# Residue replacements in a minibinder against alkyl hydroperoxide reductase AhpD

A methionine, its flexible, nonpolar side chain next to a charged aspartate in a helix, marks the site examined on Streptomyces alkyl hydroperoxide reductase AhpD. The binder was an 86-residue miniprotein. All structures and outcomes were computed, and none was tested experimentally.

Target sequence: MPADLSARTADAVALLKESPETLNGFLKLSEIFESTTLDPHSRETVILTVAARNQCHLCVDMHEAKMAALGPAPDPERLDAVRTFTLQVLAASGAVGDADLAAFEKAGYTRRNALEVVLGIGTYTVSTFANRLTRAA

Starting binder sequence: NNMSKAELKKRLKEILEEMEPPYIDHMILELKAAKGQLEVDDVDELLDLFSEEQLEKAVAAAEQWLRGVKIHRAKKAKRKKKKKKQ

Here is the predicted structure of the unmutated complex.
Amino acid sequence: MPADLSARTADAVALLKESPETLNGFLKLSEIFESTTLDPHSRETVILTVAARNQCHLCVDMHEAKMAALGPAPDPERLDAVRTFTLQVLAASGAVGDADLAAFEKAGYTRRNALEVVLGIGTYTVSTFANRLTRAA
Amino acid sequence: NNMSKAELKKRLKEILEEMEPPYIDHMILELKAAKGQLEVDDVDELLDLFSEEQLEKAVAAAEQWLRGVKIHRAKKAKRKKKKKKQ
Repeated sequence: MPADLSARTADAVALLKESPETLNGFLKLSEIFESTTLDPHSRETVILTVAARNQCHLCVDMHEAKMAALGPAPDPERLDAVRTFTLQVLAASGAVGDADLAAFEKAGYTRRNALEVVLGIGTYTVSTFANRLTRAA
Repeated sequence: NNMSKAELKKRLKEILEEMEPPYIDHMILELKAAKGQLEVDDVDELLDLFSEEQLEKAVAAAEQWLRGVKIHRAKKAKRKKKKKKQ
């Protein structure tokens, strides 16, 4: 049976309606993140890294599908570097050492990209924590 | 290609119905966000807020995403079989 789209539309944000500000903030941040200079594969890699780290399995499933829609990455080793850097930022609460930042840059990323990773971490921490919090209730 | 608004709305709903609920919910959230209309509960009312050009872009994005969902679904099935045999 096809899904009831009217019911889905009514329920799509039911739990997040408790804080329209939280939802709106996330949506604006995600729009900004999508406009950054990170390529689409790198952006999805940051999101997937945050989602997996924060144990949001729904978010992992959704963004694995988005990654698959992009097709094969032209440089999968470069994506390993941005995943590693994302984990380093998370583990150090932003205090990434010079050597780790240099490794990120050597893989072909810019200092601007490093700040855009920070943006992605913040953006997708909002959504992943909100999903975990609302599902736990 | 000059699909009418009604034809574009129909096509987008067909794509959404082919997806699993988490992907449907995500796409609906993105559509609501694009118009700042989180309170609109009816999918036809929501889609009526979009121009033909906006619906064309939404359909194209939804078609691309549905392809990714199908690929991801197939990969999950393969991983499940591999784990079961190991």

Replacements always refer to the binder, and each trial was made from, and compared with, the best design so far.

## 1. Glu39Gly

Glu39 lay in a binder loop, with no assignable contacts because the starting design could not be placed reliably on the target. Upon Glu39Gly, the complex was predicted to form about as readily. Removing the charged side chain left the placement uncertain, and the starting design was retained.

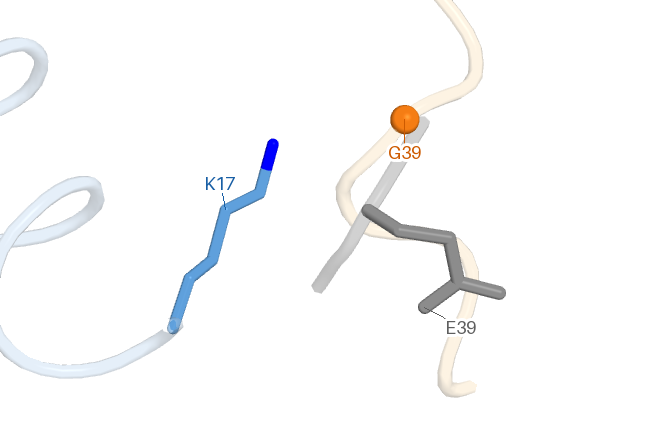
Glu39Gly near target Lys17, with the old side chain in gray, the new one in orange and target residues in blue. Here and below, any dashes link polar atoms that lie close in one sampled model; the text follows the consensus of the predictions, so the two can differ.

## 2. Tyr23Trp + Ile71Phe

Tyr23 in helix 2 and Ile71 in helix 4 likewise had no defined partners. Predicted binding, given these bulkier aromatic side chains, dropped. The binder still lacked a reliable position, so contacts could not explain the loss, and the pair was discarded.

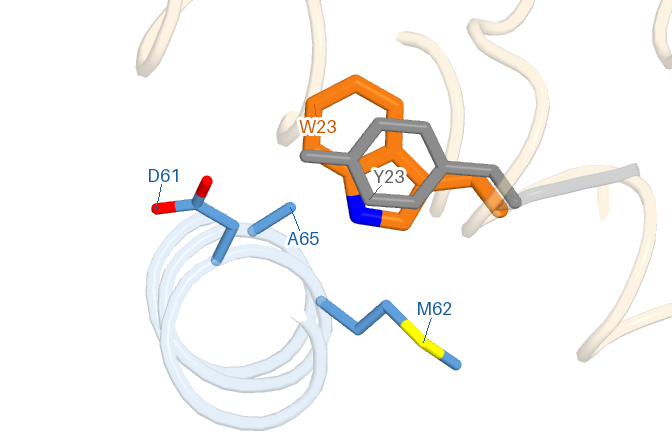
Tyr23Trp with target Asp61, Met62 and Ala65.

## 3. Asp42Gln + Gln64Arg

Neither Asp42, in a loop, nor Gln64, in helix 4, had established contacts. Replacing both did not appreciably move predicted binding. Gln42 grazed target Ser6 and Arg64 grazed target Ala69, probably too lightly to anchor the binder. Neither was kept.

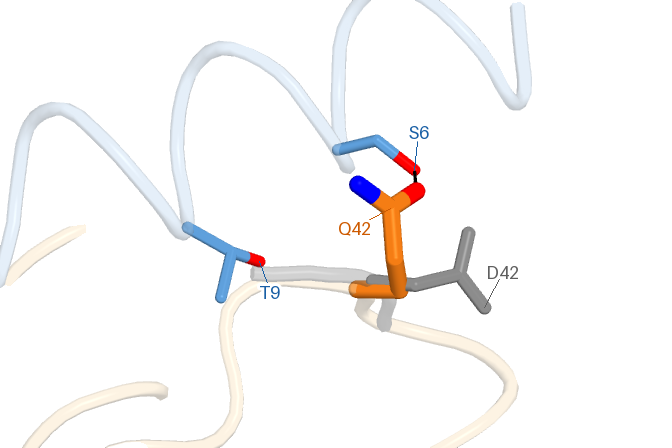
Asp42Gln with target Ser6 and Thr9.

## 4. Glu30Lys + Ala33His

Glu30 and Ala33 lay about a turn apart on helix 2 of the still unplaced binder. The effect of the two replacements was to strengthen predicted binding, and both were carried forward.

Lys30 formed a salt bridge with target Glu34, although it also came close to the like charge of target Lys66. His33 packed against target Leu27 and Lys28 and hydrogen-bonded to target Glu31. Both plausibly suited this acidic stretch, where a glutamate could be repelled and an alanine side chain could offer no hydrogen bond. Their separate contributions were not resolved.

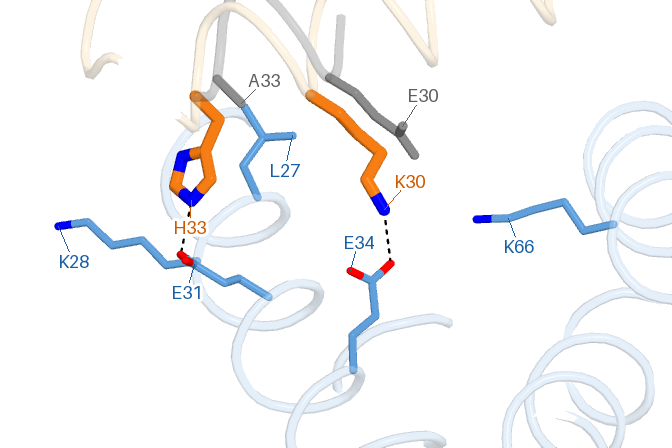
Glu30Lys and Ala33His with target Leu27, Lys28, Glu31, Glu34 and Lys66.

## 5. Gln64Arg

Gln64 now rested against target Ala69 and hydrogen-bonded to its backbone. After Gln64Arg alone, the binder showed roughly the same predicted affinity as the best design so far. Arginine only brushed that alanine, suggesting that the hydrogen bond was dispensable. Gln64 was retained.

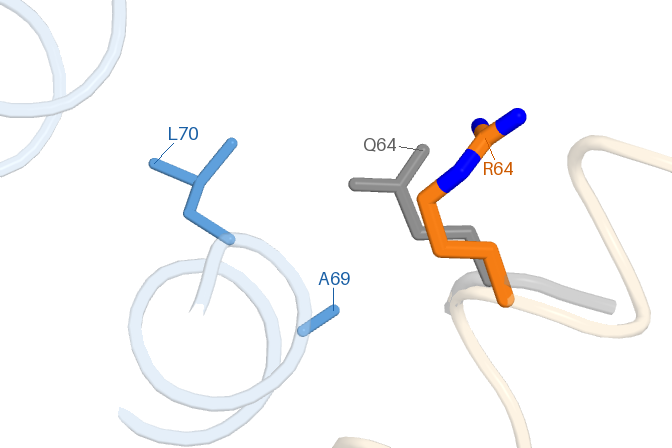
Gln64Arg with target Ala69 and Leu70.

## 6. Leu29Asp + Leu38Ala

Leu29 in helix 2 packed against target Leu23, and Leu38 in a loop against target Leu27. Upon their replacement, the complex was predicted to form far less readily. The binder lost its defined position, and the variant was discarded. Placing a charge against one target leucine and withdrawing nonpolar bulk from the other probably disrupted a hydrophobic patch, though either change might have dominated.

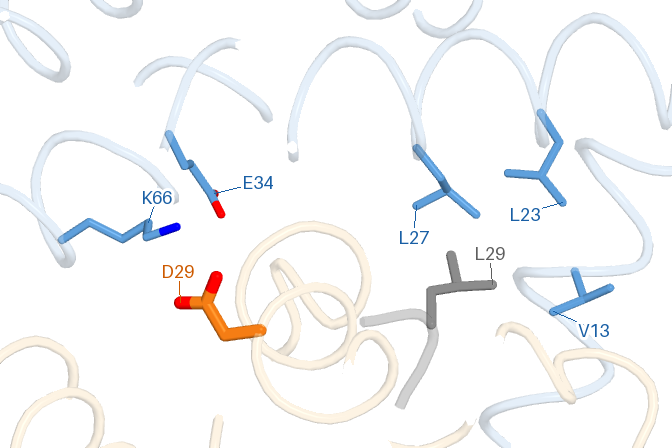
Leu29Asp, overlaid on the earlier design's pose, with target Val13, Leu23, Leu27, Glu34 and Lys66.

## 7. Glu17Tyr + Ile28Gln

Glu17 in helix 1 lay against target Leu5, and Ile28 in helix 2 against target Thr9. Predicted binding, given these replacements, stayed about level. Neither new residue held a persistent contact, which suggested that these contacts with the target's N-terminal loop contributed little. The pair was not adopted.

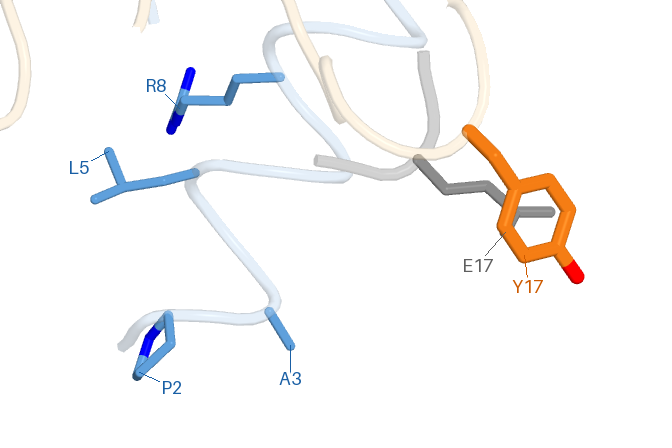
Glu17Tyr with target Pro2, Ala3, Leu5 and Arg8.

## 8. Glu17Phe + Lys30Ser

Glu17 touched target Leu5, while Lys30 paired with target Glu34 near target Lys66. Replacing both severely impaired predicted binding. No reliable placement remained, and both were discarded. Since an aromatic residue at position 17 had been tolerated in trial 7, loss of the salt bridge was the likelier cause, although Lys30Ser was not tested alone.

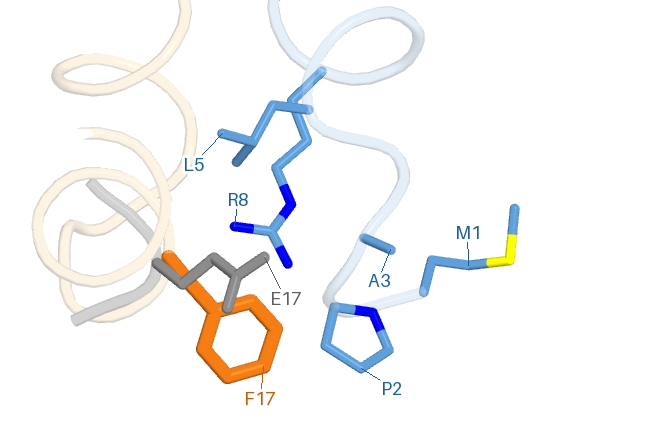
Glu17Phe, overlaid on the earlier design's pose, with target Met1, Pro2, Ala3, Leu5 and Arg8.

## 9. Gly68Met

Gly68 in helix 4 lightly touched target Ala65, Ala68 and Ala69. What Gly68Met did to predicted binding was weaken it greatly. The binder could no longer be placed with confidence, and glycine was retained. Having no side chain probably let helix 4 approach these alanines closely, leaving no room for methionine.

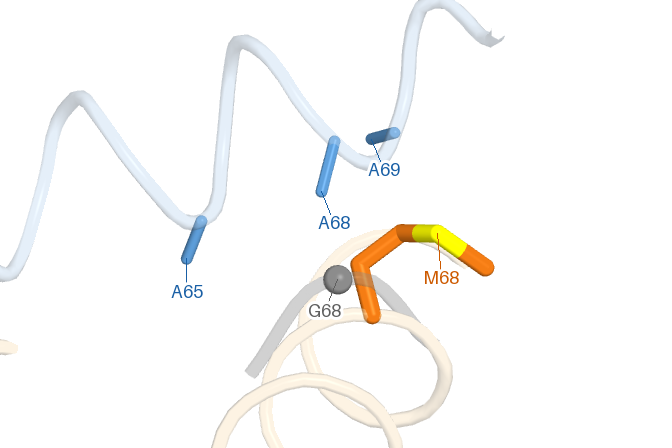
Gly68Met with target Ala65, Ala68 and Ala69.

## 10. Glu17Asp + Met19Ile

In helix 1, Glu17 rested on target Leu5 and Met19 grazed target Arg8. After both were replaced, the binder showed a large loss in predicted affinity. Its position became uncertain, and the variant was dropped. Such modest contacts did not explain the result; aspartate and β-branched isoleucine favor helices less than the residues they replaced, so helix 1 may have been disturbed.

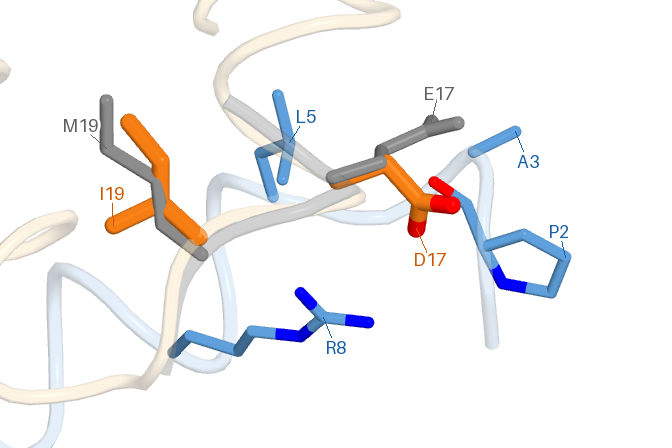
Glu17Asp and Met19Ile, overlaid on the earlier design's pose, with target Pro2, Ala3, Leu5 and Arg8.

## 11. Val43Leu + Ile71Val

Val43 in helix 3 packed against target Leu5 and made a backbone hydrogen bond to target Ser6, while Ile71 in helix 4 met target Ala68. Upon their replacement, the complex was predicted to form about as readily.

Leu43 packed against target Met1 and Leu5, and Val71 still reached target Ala68. Binder Glu17, Asp25 and Ile28 lost their packing on target Leu5, Ala12 and Thr9, respectively, again suggesting that contacts near the target's N-terminus were adaptable. Neither replacement was kept.

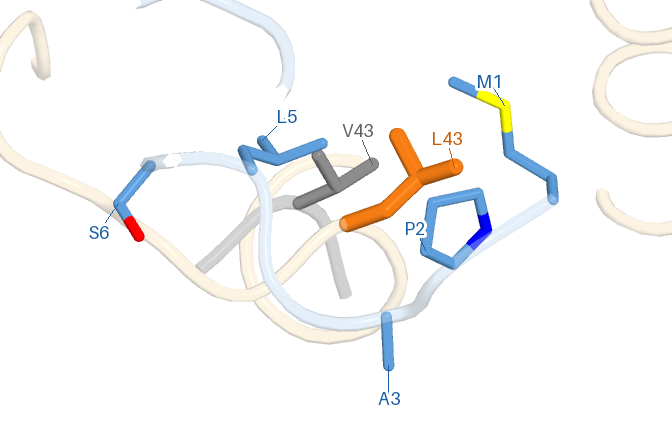
Val43Leu with target Met1, Pro2, Ala3, Leu5 and Ser6.

## 12. Glu20Gly + Ile24Met

Glu20, in the loop before helix 2, had no lasting target contact, whereas Ile24 in that helix packed against target Leu5 and Arg8. Predicted binding, given these replacements, rose, and both were carried forward.

Neither new residue touched the target consistently. Instead, binder Pro22 gained packing on target Met62 and binder His26 a hydrogen bond to target Lys66, while binder Gln64 lost its packing on target Ala69. A more flexible loop or an unbranched side chain at position 24 may have let helix 2 settle differently, but the two effects were not separated.

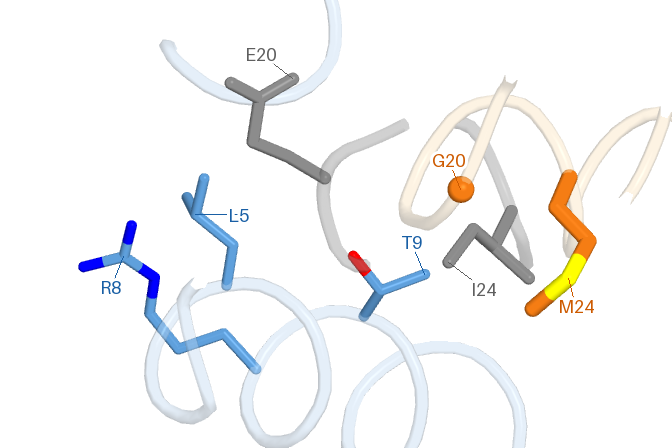
Glu20Gly and Ile24Met with target Leu5, Arg8 and Thr9.

## 13. Arg73Lys

Arg73 in helix 4 made no sustained contact with the target. Arg73Lys left predicted binding essentially unmoved. Lysine preserved the charge and also found no steady partner, consistent with a position outside the interface. Arg73 was retained.

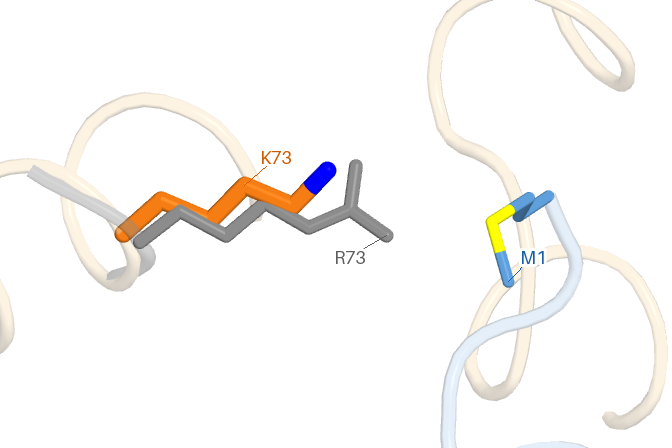
Arg73Lys with target Met1.

## 14. His33Ile

His33 packed against target Leu27 and Lys28 and hydrogen-bonded to target Glu31. The effect of His33Ile was to weaken predicted binding. Isoleucine kept only the contact with target Leu27, and the binder shifted. Binder Leu29 lost its packing on target Leu23 and Leu27, and binder Lys30 lost its salt bridge to target Glu34. Histidine, which was retained, appeared to hold this part of helix 2 in place.

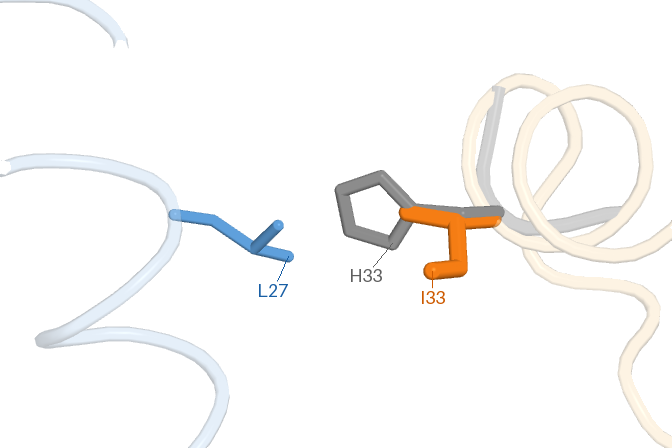
His33Ile with target Leu27, the old binder overlaid on the new pose.

## 15. His33Leu

The same histidine, spanning target Leu27, Lys28 and Glu31, was next exchanged for leucine. After His33Leu, the binder showed a loss in predicted affinity. Leucine also reached only target Leu27, and the same contacts of binder Leu29 and Lys30 disappeared. Two differently branched aliphatic residues thus behaved alike, implying that the position needed histidine's hydrogen bond or flat ring. His33 stayed.

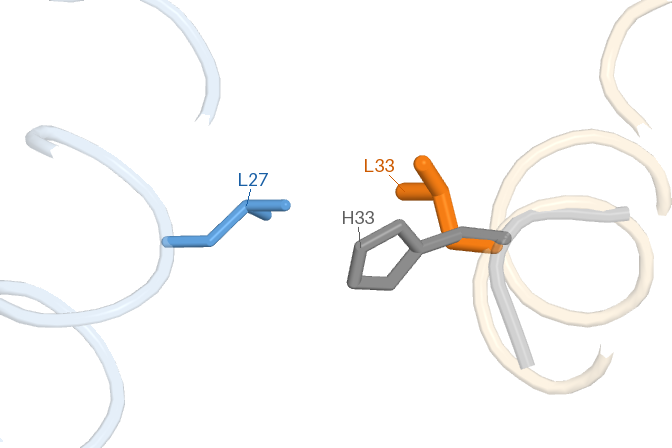
His33Leu with target Leu27, the old binder overlaid on the new pose.

## 16. Tyr23Phe + Lys76Glu

Tyr23 in helix 2 hydrogen-bonded to target Asp61 and packed against target Met62 and Ala65; Lys76 in helix 4 formed a salt bridge with the same aspartate. Upon their replacement, the complex was predicted to form less readily.

The binder adopted a different orientation, with Phe23 on target Leu58 and Glu76 just reaching target His57. Removing the hydroxyl and reversing the charge probably released target Asp61, although the shares of the two changes were unknown. Both were discarded.

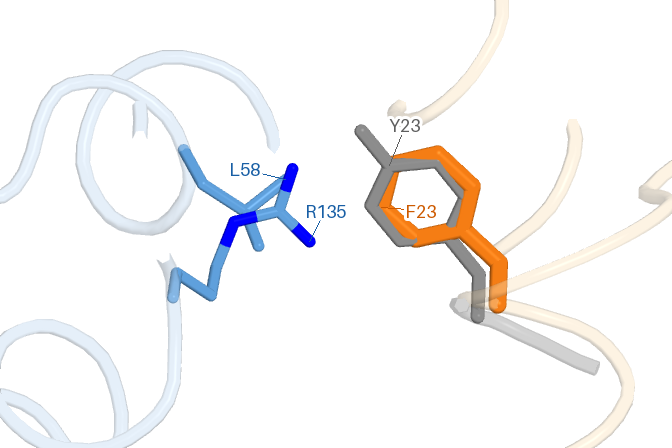
Tyr23Phe with target Leu58 and Arg135, the old binder overlaid on the new pose.

## 17. Trp65Phe

Trp65 in helix 4 packed against target Met62 and Lys66. Predicted binding, given Trp65Phe, rose, and the replacement was carried forward. Phenylalanine lay against target Ala65 and Lys66, and binder Gln64 regained its packing on target Ala69. The smaller ring probably allowed the two helices to fit more closely.

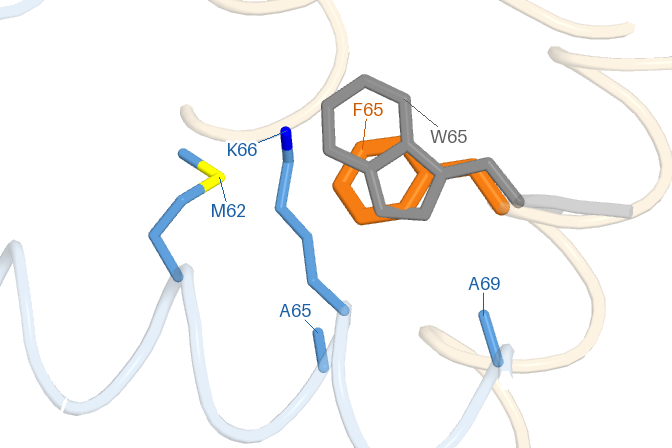
Trp65Phe with target Met62, Ala65, Lys66 and Ala69.

## 18. Asp25Asn

Asp25 in helix 2 rested against target Thr9. Asp25Asn made little difference to predicted binding. Asparagine touched the threonine only lightly, suggesting that neither the charge nor this contact mattered much. Asp25 was retained.

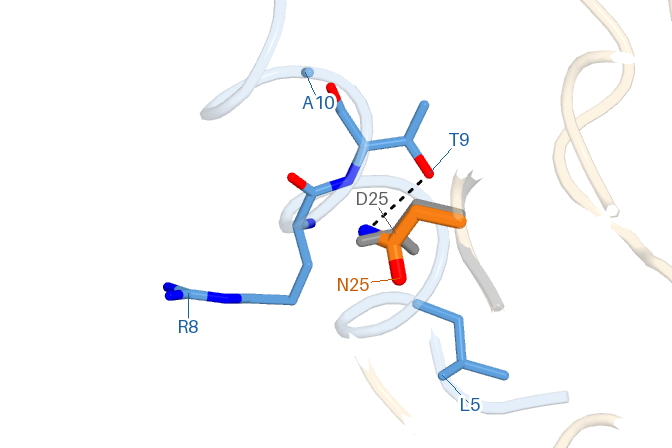
Asp25Asn with target Leu5, Arg8, Thr9 and Ala10.

## Best design and the preferences of the site

The best design overall came from trial 17 and carried Glu20Gly + Ile24Met + Glu30Lys + Ala33His + Trp65Phe. Its predicted binding was far better than that of the starting design, and its interface was modelled with confidence.

Final binder sequence: NNMSKAELKKRLKEILEEMGPPYMDHMILKLKHAKGQLEVDDVDELLDLFSEEQLEKAVAAAEQFLRGVKIHRAKKAKRKKKKKKQ

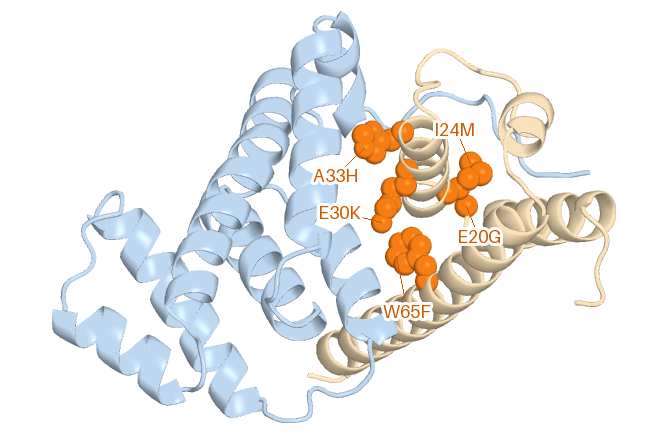
The final complex, with the target in pale blue, the binder in pale orange and side chains that differ from the start as orange spheres.

The predictions favored a binder whose helices 2 and 4 carried most of the interface. Along helix 2, they favored histidine at position 33 for target Glu31 and a positive charge at position 30 for target Glu34, beside nonpolar residues at positions 29 and 38 covering target Leu23 and Leu27. Binder Pro22 and His26 packed on target Met62, with the histidine also hydrogen-bonding to target Lys66. Glycine at position 20 and methionine at position 24 were favored as a pair.

Target Asp61 was best served by hydrogen-bond donors and positive charge, supplied by binder Tyr23, His72 and Lys76. Facing target Ala65, Ala68 and Ala69, the predictions favored limited bulk on helix 4, with glycine at position 68 and phenylalanine over tryptophan at position 65. Contacts with the target's N-terminal loop were generally more forgiving, although Glu17Asp + Met19Ile was strongly disfavored. The predictions also argued against a long side chain at position 68, aliphatic residues at position 33, and combinations that stripped the leucine patch or removed the partners of target Glu34 or Asp61.